Substitutions in a nanobody against a Rhodococcus HNH motif protein

A surface that mixes carboxylates with exposed hydrocarbon poses a chemical problem: a binder must cover the nonpolar groups without leaving charged ones deprived of both water and a partner. This site on the HNH endonuclease signature motif containing protein from Rhodococcus is such a surface, with aspartate and glutamate beside phenylalanine, leucine and tryptophan.

Target sequence: MTRISTVEDRFFDKLSESSTGCWRWIARRDRDGYGQFRVNRRTVVAHRWAYEFLVGEIPEGLVLDHLCRERSCVNPFHLDPVTVAENVRRAQRPDLLTHCANRHPWTPESLYLPPRGGRVCRLCNRRRRGRQAAPS

Starting nanobody: QVQLQESGGGLVQSGGSLRLSCAASRNILDFLIMGWYRQAPGNQRELVASITMLGRTKYVDSVKGRFTISRDIAENTVYLQMNSLNPEDTAVYYCKGLIFQGGVYSTYWGKGTQVTVSS

All structures here are computer models, and every effect on binding is predicted from them, not measured. Residues are numbered sequentially along each chain, not by an antibody scheme, and belong to the binder unless identified as the target's. Each trial modifies the reference, the best design so far, which is initially the starting nanobody.

1. I33->Y and K96->E alter a CDR1 residue lying against target F53 and a CDR3 lysine that hydrogen-bonds to target T6 and forms salt bridges with target E8 and D9. The prediction is about level, so the reference stands. Y33 still meets target F53, while E96 pairs with target R3. Binder L54 gains target V55, but framework residues Y37 and R45 lose contacts. The new ion pair may help offset those given up.

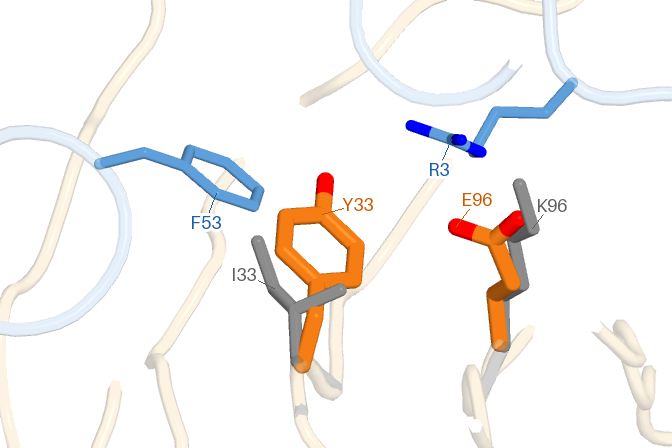
K96->E and I33->Y near target R3 and F53, with the old binder laid onto the new pose; old side chains are gray, new ones orange and target residues blue. The close-ups each come from a single predicted structure, whose polar contacts are dashed; some don't hold up in repeat predictions, and the text doesn't count them.

2. L98->V, G102->N and T107->F all fall in CDR3, where L98 rests on target E8 and F12, G102 grazes target E17, and T107 hydrogen-bonds to target D9. The variant is a poorer predicted binder. The model cannot place it reliably, so contacts offer no explanation, although exchanging a hydroxyl for a phenyl ring beside a carboxylate is a plausible cost.

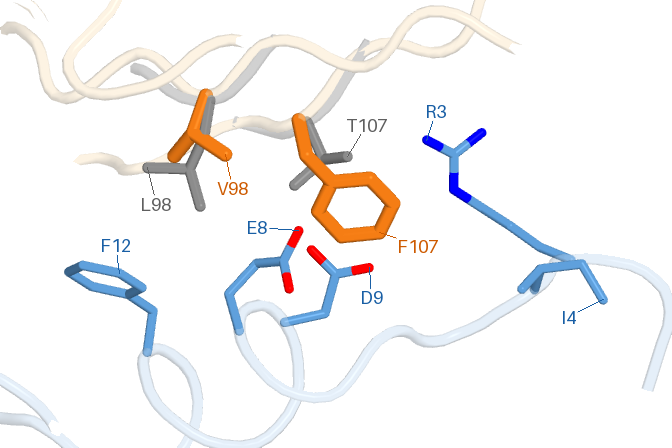
L98->V and T107->F, laid onto the earlier design's pose, near target R3, I4, E8, D9 and F12.

3. F100->D, Y105->M and Y108->V remove aromatic rings from CDR3. F100 covers target F12, L15 and W23; Y105 touches target D9, F12 and D13, hydrogen-bonding to the last; Y108 has no consistent partner. The variant comes out neither ahead nor behind in the prediction and is set aside. D100 sits near the like charge of target E17, and G103 loses its bond to that residue. M105, however, takes over the patch F100 vacates, which may compensate.

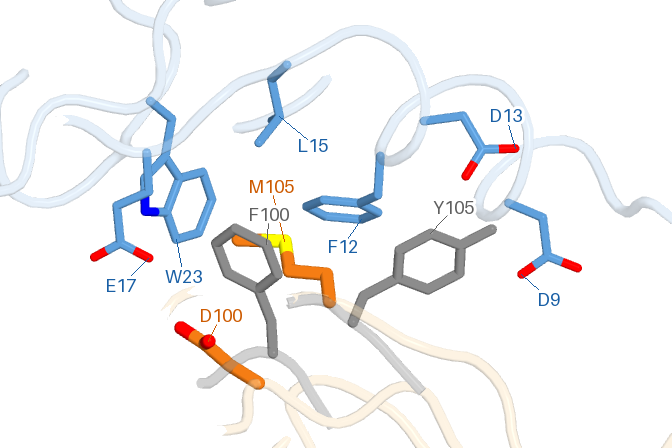
Y105->M and F100->D with target F12, D13, L15, E17 and W23.

4. L98->H replaces the leucine against target E8 and F12, and G103->Y replaces a glycine whose backbone bonds to target E17. By the model, this variant is less likely to bind. No dependable arrangement emerges. Glycine permits backbone angles that other residues resist, so tyrosine may distort the loop, but the histidine could also be responsible.

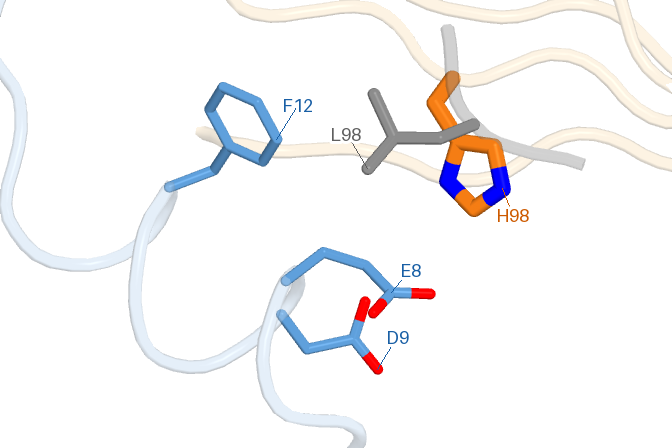
L98->H beside target E8, D9 and F12.

5. L54->F enlarges a CDR2 residue that only brushes target F77, while Y105->I removes the tyrosine contacting target D9, F12 and D13. The pair comes out far ahead in the prediction and becomes the reference. F54 nestles among target L54, V55, P76 and F77, and nearby R56 gains target L54. I105 retains target F12 and D13 without the hydrogen bond, and R45 and L98 lose contacts. Fuller burial of a hydrophobic patch by the ring is the likely benefit, though neither substitution is tested alone.

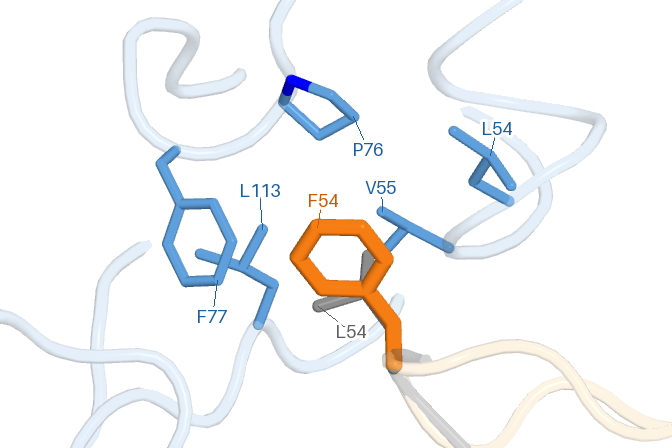
L54->F among target L54, V55, P76, F77 and L113, with the old binder laid onto the new pose.

6. G103->Y adds a ring where glycine skims target L15 and E17, and I105->Y restores tyrosine where isoleucine meets target F12 and D13. This combination falls behind in the prediction. Y103 lies against target S16 and E17, and Y105 touches target F12 and hydrogen-bonds to target D9. These contacts do not explain the loss; strain from replacing the glycine would fit trial 4 as well.

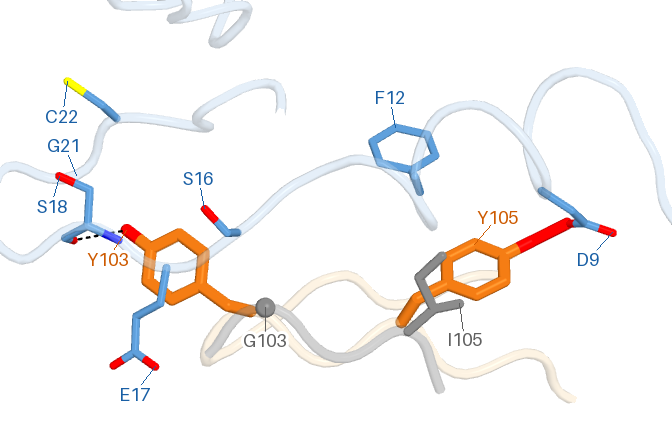
G103->Y and I105->Y near target D9, F12, S16 and E17.

7. R56->H changes a CDR2 arginine that bonds to the backbone of target E52 and runs along target L54, V55 and G56. With it, G103->W replaces the glycine near target L15 and E17. A poorer predicted binder results. H56 keeps the packing but lacks the hydrogen bond. W103 reaches target E17, G21 and W23, while G102 loses its backbone bond to target E17. Either missing bond, or loop strain, could outweigh the added contact.

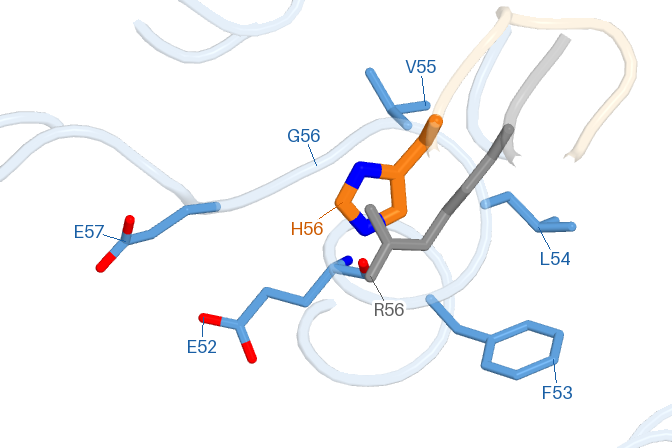
R56->H alongside target E52 through E57.

8. M53->I, F54->H and F100->Y span two loops. M53 touches target F77, F54 occupies the patch of target L54, V55, P76 and F77, and F100 lies against target L15, E17 and W23. The model finds the variant far less likely to bind. It has no reliable placement to inspect, but histidine, smaller and more polar than phenylalanine, probably suits the hydrophobic patch poorly.

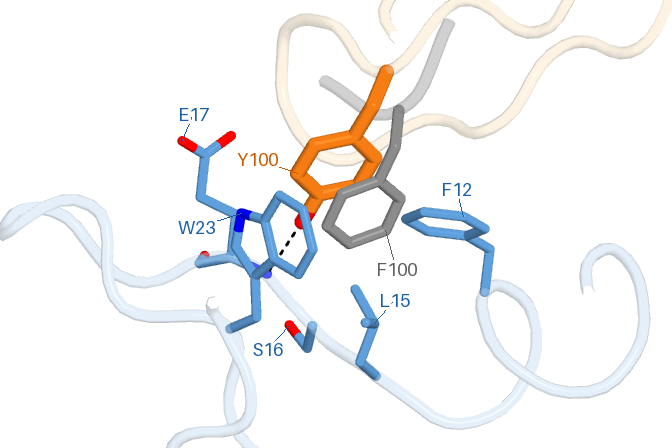
F100->Y with target F12, L15, S16, E17 and W23.

9. F54->N and F100->L replace the ring on the patch around target V55 and F77 and the ring beside target L15, E17 and W23. The prediction puts this variant far behind, and its bound geometry is unresolved. Leucine preserves nonpolar character whereas asparagine brings a small amide to a greasy surface, so position 54 is the likelier cause.

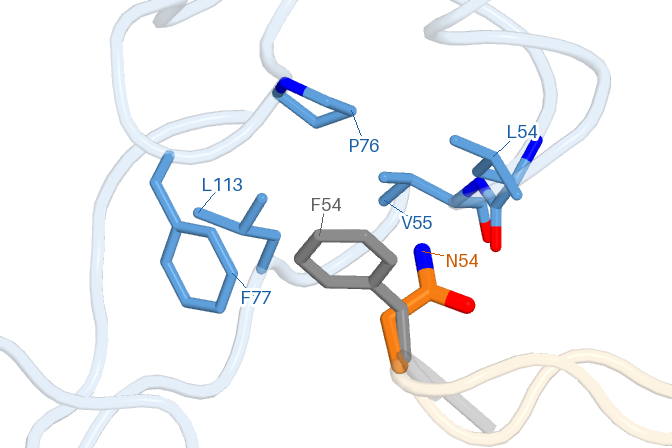
F54->N, laid onto the earlier design's pose, near target L54, V55, P76 and F77.

10. F54->Y and F100->N alter the same rings, near target F77 and W23 respectively, and T107->D changes a threonine that now lacks a steady partner. The variant is a far poorer predicted binder. The model settles on no trustworthy complex. An aspartate near the target's acidic helix might be repelled, and asparagine offers little nonpolar surface, but the three effects cannot be separated here.

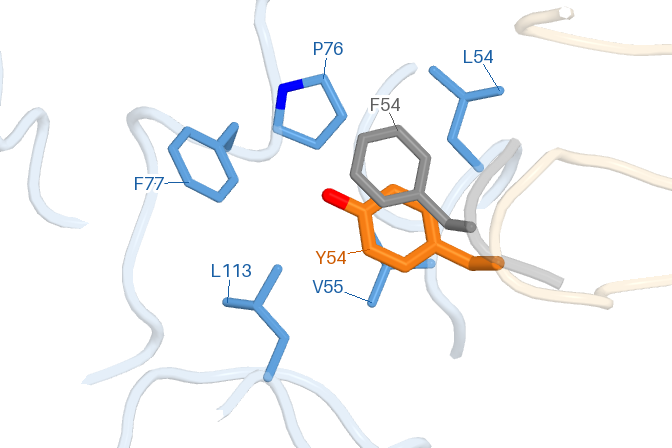
F54->Y with target L54, V55, P76, F77 and L113.

11. F54->Y, on the patch around target V55 and F77, is now paired with I105->V, which trims the side chain against target F12 and D13. Predicted binding is about unchanged, and the reference stays. Y54 holds target L54 and V55 but releases target P76 and F77. V105 keeps its partners, and R45, L98 and F100 gain contacts. Tyrosine thus appears tolerable at 54, which points toward the other substitutions in trial 10.

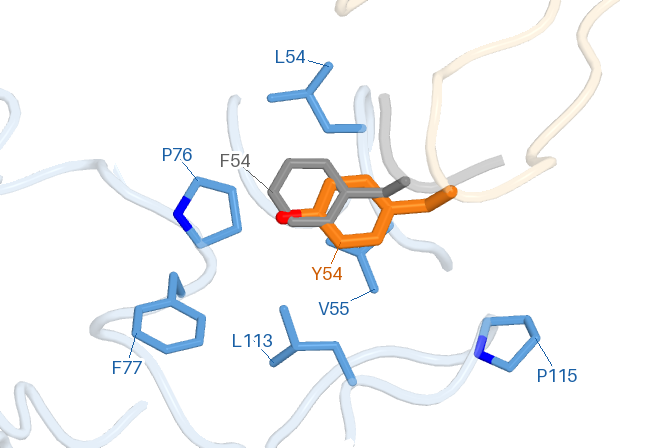
F54->Y near target L54, V55, P76, F77, L113 and P115.

12. T52->A removes a CDR2 hydroxyl from a residue that touches target L54 and bonds to its backbone; T107->R lengthens a residue with no regular contact. The variant comes out far behind in the prediction. R107 forms a salt bridge with target D9, but A52 keeps only the packing, and F54 loses target P76. The threonine's bond may position CDR2 in a way that a new ion pair cannot replace, though arginine may carry its own cost.

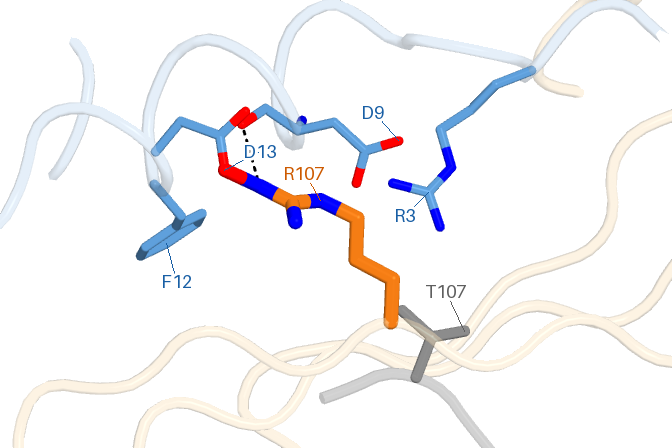
T107->R near target R3, D9, F12 and D13.

13. L32->P, K58->R and I105->Y place one substitution in each CDR. L32 touches target F12 and W23, K58 has no stable partner, and I105 meets target F12 and D13. This is a far better predicted binder and the new reference. P32 keeps the leucine's partners, R58 lies against target F53 and bonds to its backbone, and Y105 covers target F12 and L15 while bonding to target W23. The new bonds, and perhaps a stiffer CDR1, may explain the gain. Since I105->Y also appears in trial 6, its value may depend on context.

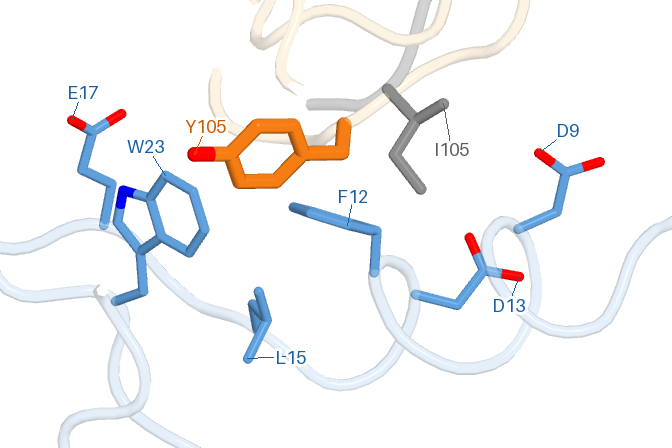
I105->Y among target D9, F12, D13, L15, E17 and W23.

14. P32->Y, F54->A and L98->R change the proline against target F12 and W23, the ring against target L54, V55, P76, F77 and L113, and the leucine against target F12. Binding becomes far less likely, by the model. The nanobody shifts: Y32 hydrogen-bonds to target E8 and R98 pairs with target E8 and D9, but A54 reaches only target V55, and I33 and Y37 lose contacts. The added polar interactions apparently cannot repay the lost hydrophobic burial.

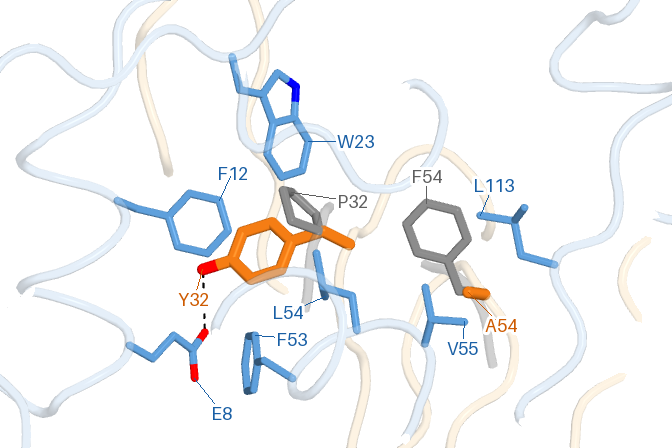
F54->A and P32->Y with target E8, F12, W23, L54 and V55.

15. R56->K exchanges the arginine that bonds to the backbone of target E52 and touches target L54, V55 and G56, while L98->S shortens the leucine on target F12. The prediction scarcely moves, and the reference is kept. K56 preserves the backbone bond and the contact with target L54; S98 only grazes target D9. Lysine seems long enough to stand in for arginine, and leucine at 98 appears dispensable in this setting.

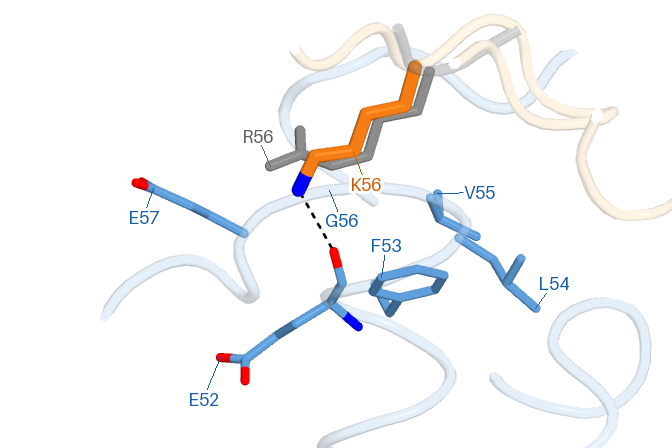
R56->K alongside target E52 through E57.

16. F100->S and Q101->T alter neighbors in CDR3. F100 now touches only target E17, and Q101 has no lasting contact. The variant comes out ahead in the prediction and becomes the reference. S100 and Y105 both hydrogen-bond to target E17, T101 remains unengaged, and Y37 loses its bond to target E8. With Y105 covering the nonpolar surface, a small hydroxyl probably suits the glutamate better than a phenyl ring does, although T101 could contribute indirectly.

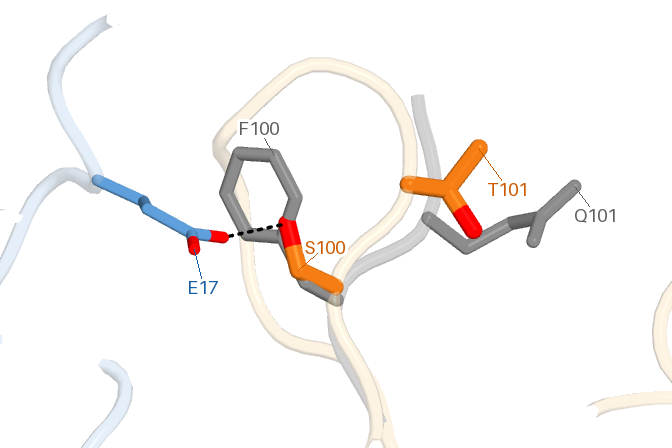
F100->S and Q101->T beside target E17.

The design from trial 16 is the best overall. It carries L32->P, L54->F, K58->R, F100->S and Q101->T, with tyrosine restored at 105. It is a far better predicted binder than the starting nanobody, and its interface is modelled with confidence.

Final sequence: QVQLQESGGGLVQSGGSLRLSCAASRNILDFPIMGWYRQAPGNQRELVASITMFGRTRYVDSVKGRFTISRDIAENTVYLQMNSLNPEDTAVYYCKGLISTGGVYSTYWGKGTQVTVSS

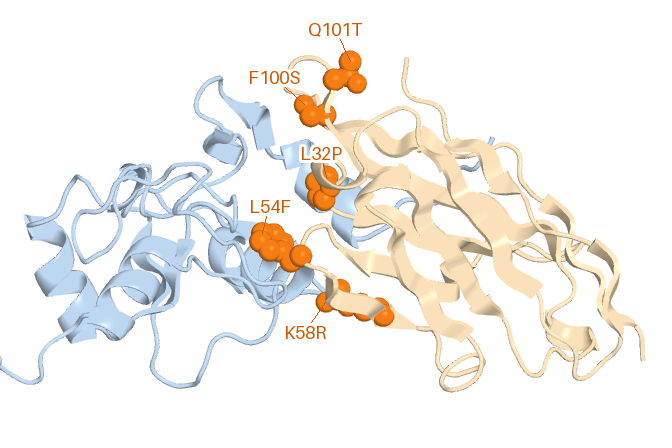
The whole final complex, with the target pale blue, the binder pale orange and side chains that differ from the start as orange spheres.

The predictions favor a binder that covers two hydrophobic patches and makes hydrogen bonds around their edges. The patch of target L54, V55, P76 and F77 calls for a large aromatic side chain at binder position 54, phenylalanine or tolerably tyrosine, with M53 alongside. Around it, T52, R56 and R58 bond to the backbone of target L54, E52 and F53 respectively, suggesting a hydroxyl at 52 and long donors at 56 and 58.

The patch of target F12, L15 and W23 is covered by P32, L98 and Y105. Once it is covered, the predictions favor a small polar residue at 100, facing target E17. K96 and T107 meet the acidic helix at target E8 and D9, although the lysine appears replaceable.

The predictions argue against small or strongly polar residues at 54, bulky rings in place of G103, and replacement of T52 or T107, with the caution that each is tested only in combination. In these models, a new salt bridge does not rescue a variant that gives up the CDR2 ring or the threonine's backbone bond beside it.